The target is an SCP-2 sterol transfer family protein from Pseudoruegeria, or possibly one domain of it. The binder is a minibinder of 83 residues.

Target sequence: MSEFIEKVVNGFNKNLGGKEIDASFKFVFPEGTVLVDQSGAREEDGPADCTLTMKSETFIGLIKGEVNPAKAFMLGKIKISGNVMQARKLGELLG

Starting binder: SLMSRKQRLSLGFLLAIAGMSEDPGVSAKDAVEFLGKQIESDEDLEIIEEEIKENEEYIPKEIHEKFKKEFEKFKKEFKKRNN

The site is largely helical and hydrophobic, running from the target's Leu62 and Ile63 through Pro69, Phe73 and Met74 to Met85, Leu90 and Leu94. All structures and outcomes here are predictions, with no binding measurements behind them. Each mutant is compared with the baseline, the best design up to that point.

What does P60R, in a binder loop, do to the starting design?

Result: The modelled interface deteriorates. Pro60 rests against the target's Met74, while the arginine mutant cannot be placed with confidence. A flexible, charged residue probably replaces neither proline's nonpolar surface nor its restraint on the loop.

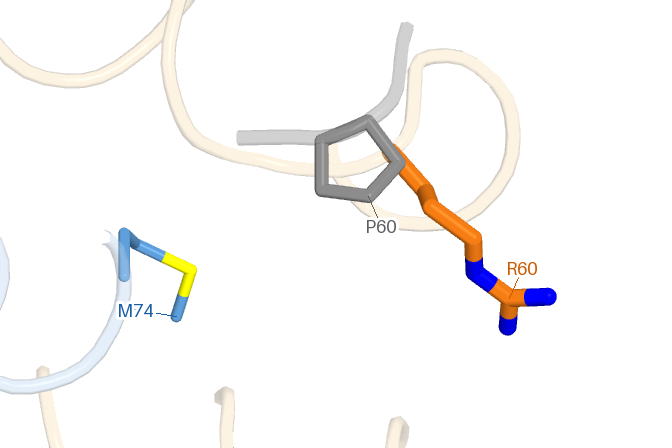
P60R beside the target's Met74, with the old side chain gray, the new one orange and target residues blue. The close-ups each come from a single predicted structure, whose polar contacts are dashed; some don't hold up in repeat predictions, and the text doesn't count them.

How does F34W, in the binder's second helix, fare?

Result: It worsens the modelled interface. Phe34 lies against the target's Met85, Ala87 and Arg88. No reliable pose emerges with tryptophan, whose larger ring system may not fit there.

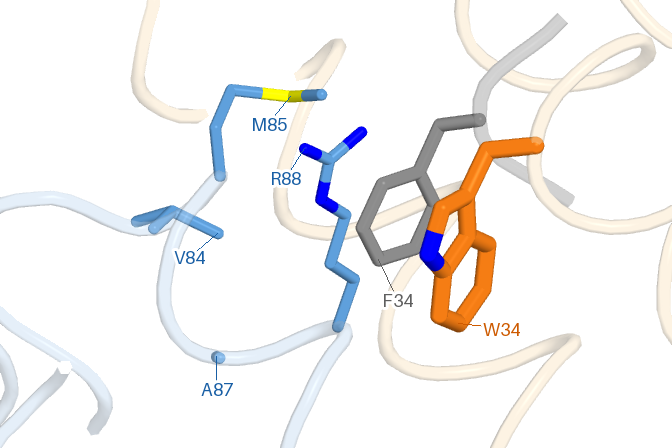
F34W with the target's Val84, Met85, Ala87 and Arg88.

What follows from F13I, in the binder's first helix?

Result: The modelled interface deteriorates here too. Phe13 covers the target's Ala70, and the mutant's placement is uncertain. Isoleucine is also hydrophobic, so the flat ring's shape or reach may matter, or isoleucine's branching may suit the helix less well.

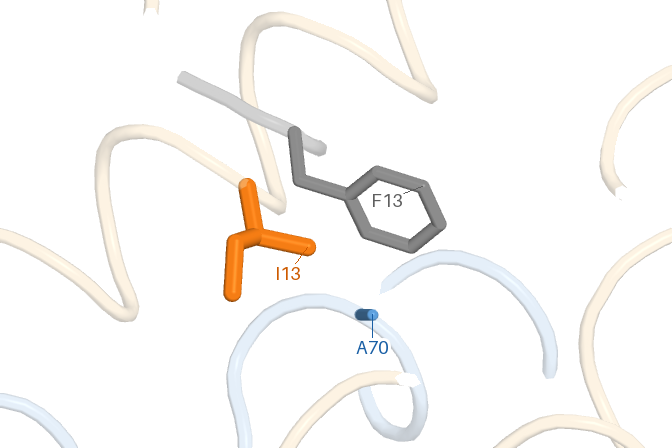
F13I with the target's Ala70.

What happens with L11W, in the same helix?

Result: The modelled interface holds about steady, and the baseline stays. Leu11 touches the target's Leu90, whereas tryptophan also reaches Leu52, Leu62, Pro69 and Leu94. Meanwhile, the binder's Met3 gains the target's Gly95, and its Leu2 loses the target's Phe12. There appears to be room for a large ring, but more contact need not mean a better design.

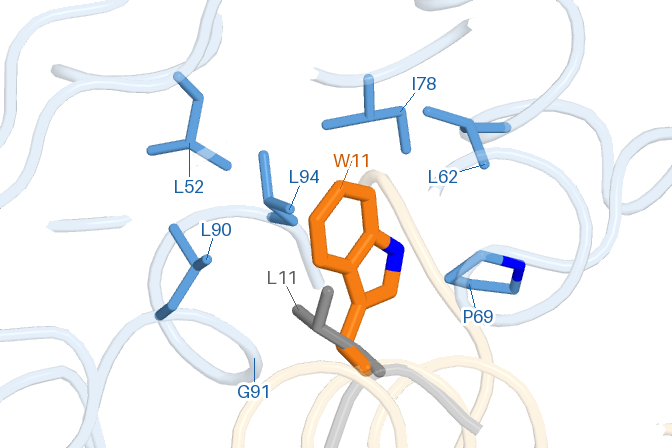
L11W among target residues including Leu52, Leu62, Pro69, Leu90 and Leu94.

How does the design respond to A18S, also in the first helix?

Result: Its modelled interface gets worse. Ala18 sits against the target's Phe73, and serine leaves no trustworthy pose. A likely reason is that a hydroxyl is costly to bury against a nonpolar ring without a hydrogen-bond partner.

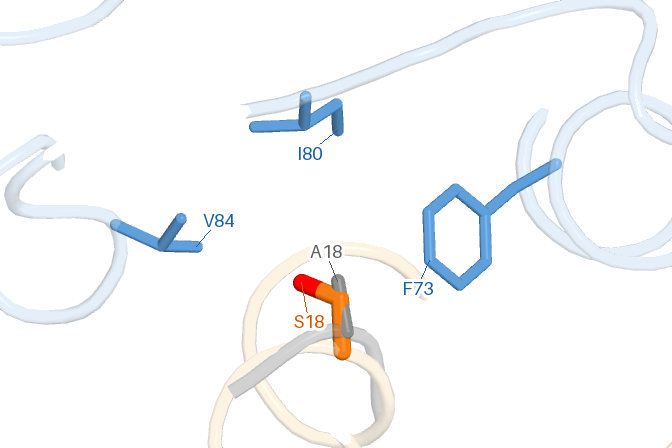
A18S with the target's Phe73, Ile80 and Val84.

What is the effect of L2R, in the binder's N-terminal loop?

Result: The edit degrades the modelled interface. Leu2 contacts the target's Phe12, Asn15, Ile63 and Leu94, with a backbone hydrogen bond to Leu94. Arginine only grazes Ile63 and Gly95. The binder's Met3 also loses Leu62, Ile63 and its own backbone bond to Leu94, although the binder's Leu11 gains the target's Pro69. Charge seems to pull the loop away from this hydrophobic patch.

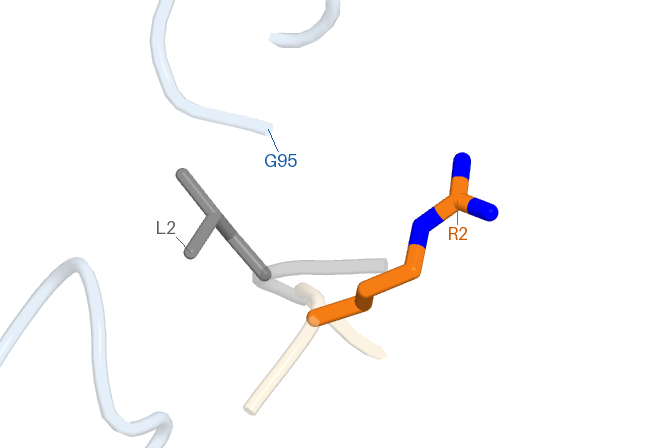
L2R near the target's Gly95, with the old binder laid onto the new pose.

What comes of S21Y, in the first helix?

Result: The modelled interface improves, and this mutant becomes the baseline. Ser21 touches the target's Phe73, while tyrosine spans Phe73 and Met74. Aromatic rings pair well with both phenylalanine and methionine, which plausibly outweighs the contacts lost between the binder's Arg8 and the target's Gly91, and the binder's Leu15 and the target's Val84.

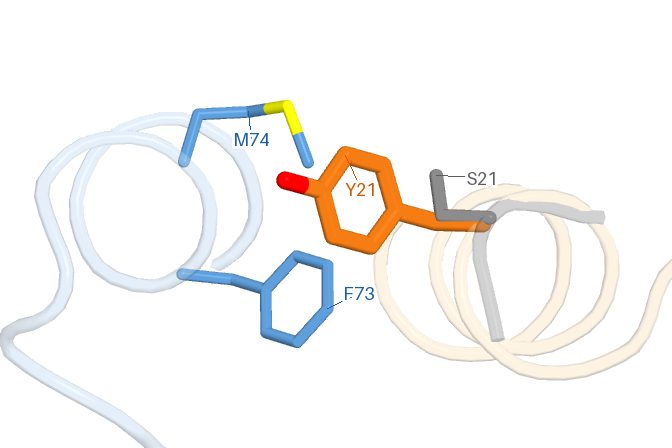
S21Y with the target's Phe73 and Met74.

With Tyr21 in place, what does L15E do in the same helix?

Result: It improves the modelled interface and is carried forward. Leu15 touches the target's Ala87 in the baseline. Glutamate instead lies along Lys89 and Leu90 and hydrogen-bonds to the Leu90 backbone, while the binder's Leu11 gains the target's Pro69. Satisfying a backbone group probably helps, and the nearby lysine may favor a negative charge, although no salt bridge is seen.

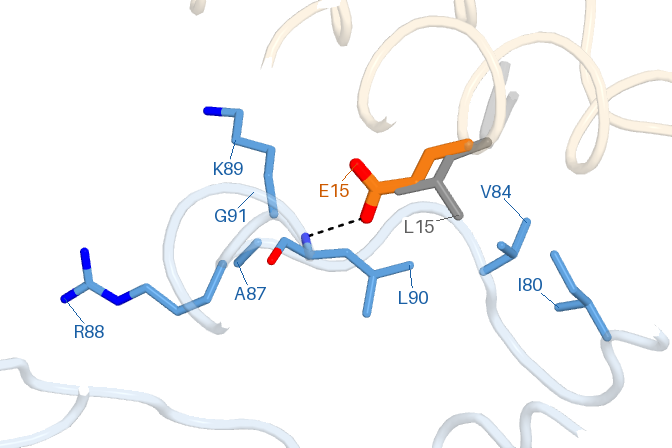
L15E among target residues including Val84, Ala87, Lys89 and Leu90.

How does A18W fare on this baseline?

Result: The modelled interface deteriorates sharply. Alanine's contact with the target's Phe73 gives way to a complex with no dependable pose. Taken with the serine mutant, this suggests a tight, nonpolar space that accepts neither bulk nor a hydroxyl.

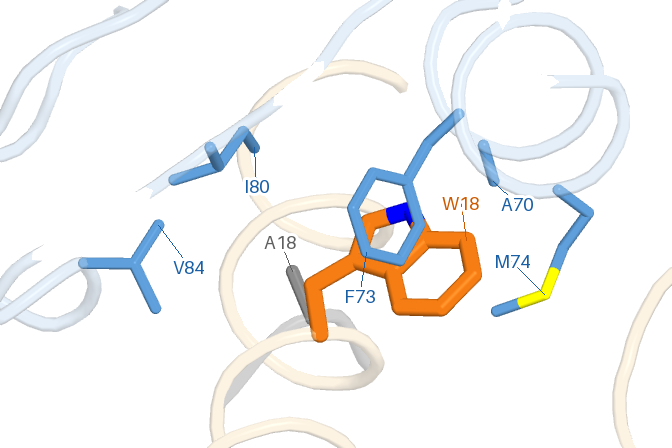
A18W laid onto the earlier design's pose, with the target's Ala70, Phe73, Met74, Ile80 and Val84.

What about I59G, in the loop after the binder's third helix?

Result: A poorer modelled interface follows. Ile59 leans on the target's Met74, which glycine hardly reaches. Farther away, the binder's Gln7 trades its backbone partner Ile63 for Val67 and gains Pro69, while the binder's Leu2 and Met3 lose the target's Ile63 and Leu62, respectively. Removing the side chain may both uncover Met74 and let the binder shift.

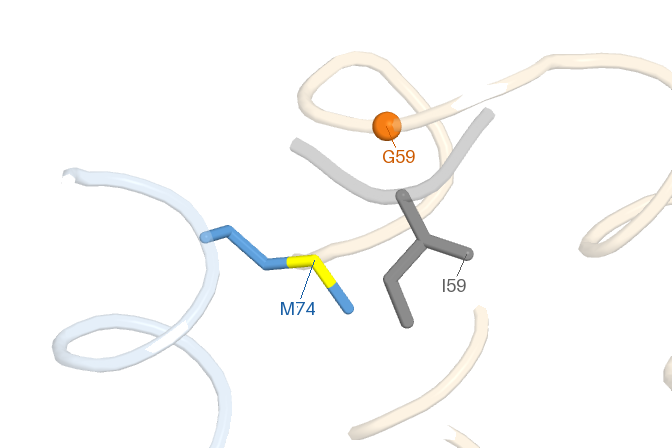
I59G with the target's Met74.

What does M3L do in the N-terminal loop?

Result: The modelled interface improves greatly, giving a new baseline that keeps Tyr21 and Glu15. Met3 contacts the target's Leu62, Ile63 and Leu94, whereas leucine meets Ile63, Gly91, Leu94 and Gly95. The binder's Glu15 gains the target's Val84, while its Leu2 and Arg8 lose contacts with Ile63 and Gly95, respectively. Less flexible leucine may sit more snugly against the glycines, but these exchanges do not fully explain so large a gain.

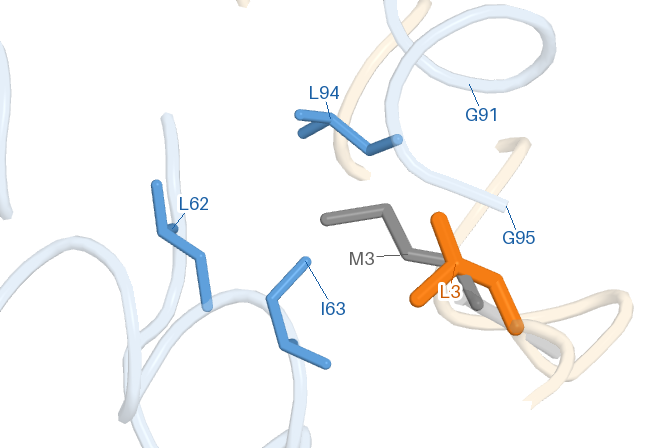
M3L with the target's Leu62, Ile63, Gly91, Leu94 and Gly95.

What happens with N55D, in the binder's third helix?

Result: There is a large deterioration in the modelled interface. Asn55 hydrogen-bonds to the backbone of the target's Lys71, while aspartate merely brushes Asn68, Ala70 and Lys71. The binder's Ile59 also loses the target's Met74. The two side chains are nearly the same shape, so the likely cause is the added charge or the loss of the amide's hydrogen-bond donor.

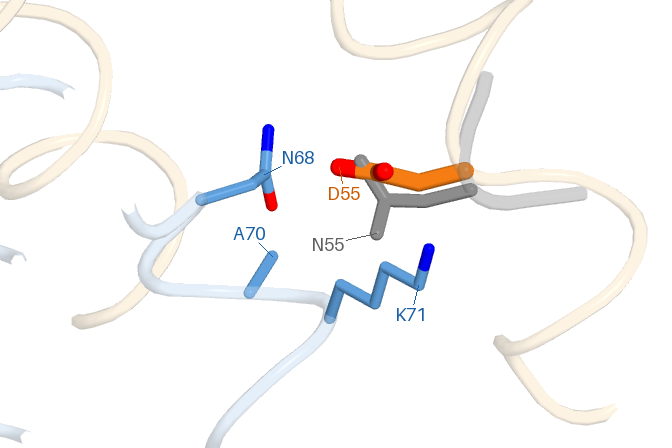
N55D with the target's Asn68, Ala70 and Lys71.

How does S10D, in the first helix, compare with the baseline?

Result: Its modelled interface is worse. Both serine and aspartate touch the target's Pro69, but the binder's distant Pro60 loses the target's Met74. The local contacts explain little, though a charge beside proline's nonpolar ring may be unfavorable.

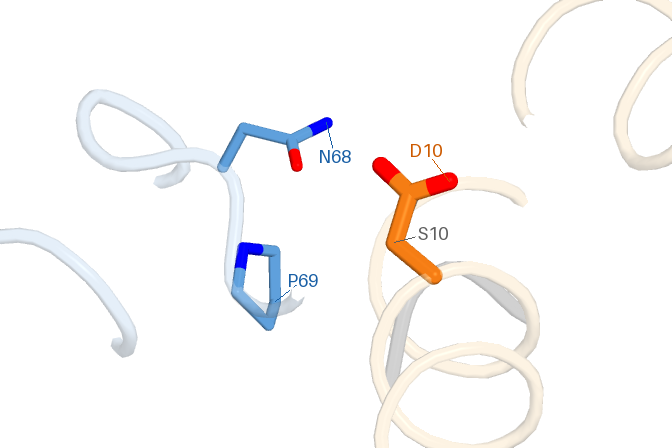
S10D with the target's Asn68 and Pro69.

And what does S10A do at that position?

Result: The modelled interface is essentially unchanged, so Ser10 stays. Alanine keeps the contact with the target's Pro69, although the binder's Arg8 loses a hydrogen bond to the backbone of the target's Gly95. Serine's hydroxyl appears dispensable, and the position seems to suit a small, neutral residue.

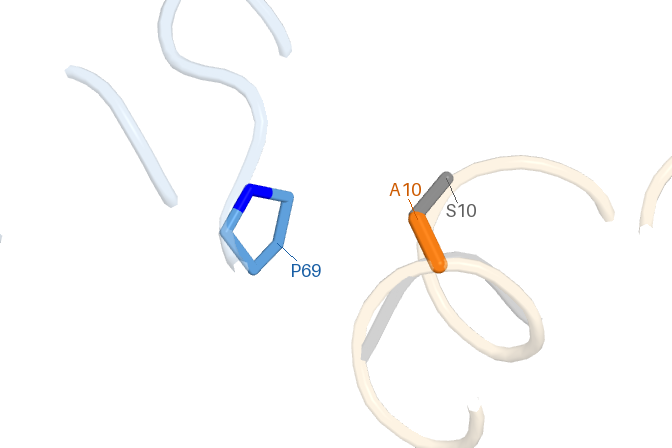
S10A with the target's Pro69.

What is the outcome of F34Y, in the second helix?

Result: The modelled interface deteriorates. Phe34 now contacts the target's Met85 and Lys89. Tyrosine keeps both and adds Gln86, including a hydrogen bond to its backbone, so the contacts do not account for the decline. As with tryptophan, a larger and more polar ring may simply fit less well.

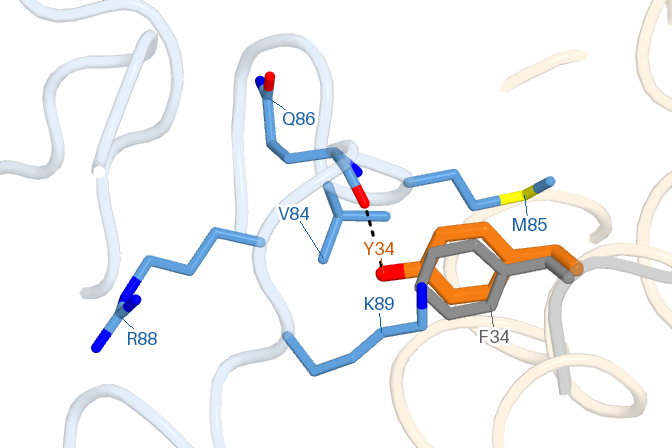
F34Y among target residues including Met85, Gln86 and Lys89.

What does Q7M do in the first helix?

Result: It makes the modelled interface much worse. Gln7 hydrogen-bonds to the backbone of the target's Leu62 and Ile63 and touches Gly65. Methionine contacts Gly65 and Pro69 but makes neither bond. Nonpolar packing apparently cannot replace an amide that satisfies exposed backbone groups at the end of a target helix.

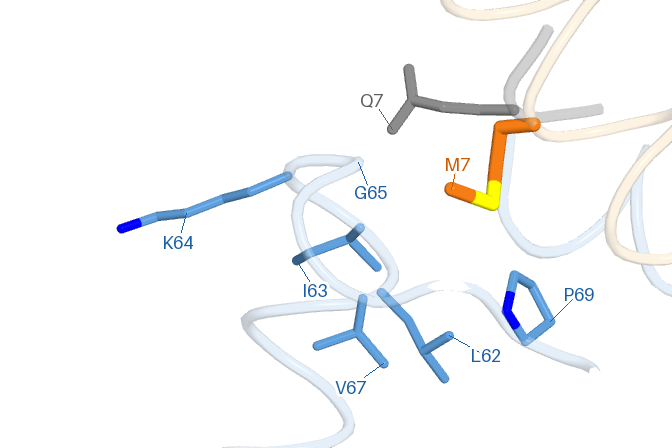
Q7M among target residues including Leu62, Ile63, Gly65 and Pro69.

The best design overall carries S21Y, L15E and M3L. Its modelled interface is confidently predicted and far better than that of the starting design.

Final binder: SLLSRKQRLSLGFLEAIAGMYEDPGVSAKDAVEFLGKQIESDEDLEIIEEEIKENEEYIPKEIHEKFKKEFEKFKKEFKKRNN

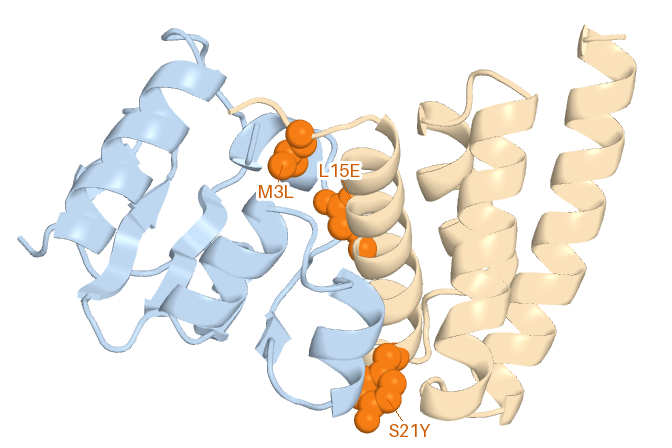
The whole final complex, with the target pale blue, the binder pale orange and the side chains that differ from the start as orange spheres.

The predictions favor a binder that covers the target's hydrophobic patches with well-sized side chains. The target's Phe73 and Met74 suit a small nonpolar residue at binder position 18, tyrosine at 21, and isoleucine and proline at 59 and 60. The binder's Leu14 and Tyr58 also cover this region, though neither is tested. Leucine is favored at binder position 3, against the target's Ile63 and Leu94, and phenylalanine at 13 and 34, against its Ala70 and Met85. Binder position 11 accepts leucine or tryptophan, and position 10 serine or alanine.

The predictions also favor polar side chains that meet the target's backbone: the binder's Gln7 at Leu62 and Ile63, its Glu15 at Leu90, and its Asn55 at Lys71. They argue against losing the amides at binder positions 7 and 55, placing arginine at 2 or 60 or aspartate at 10, enlarging 18 or 34, and stripping the side chain from 59.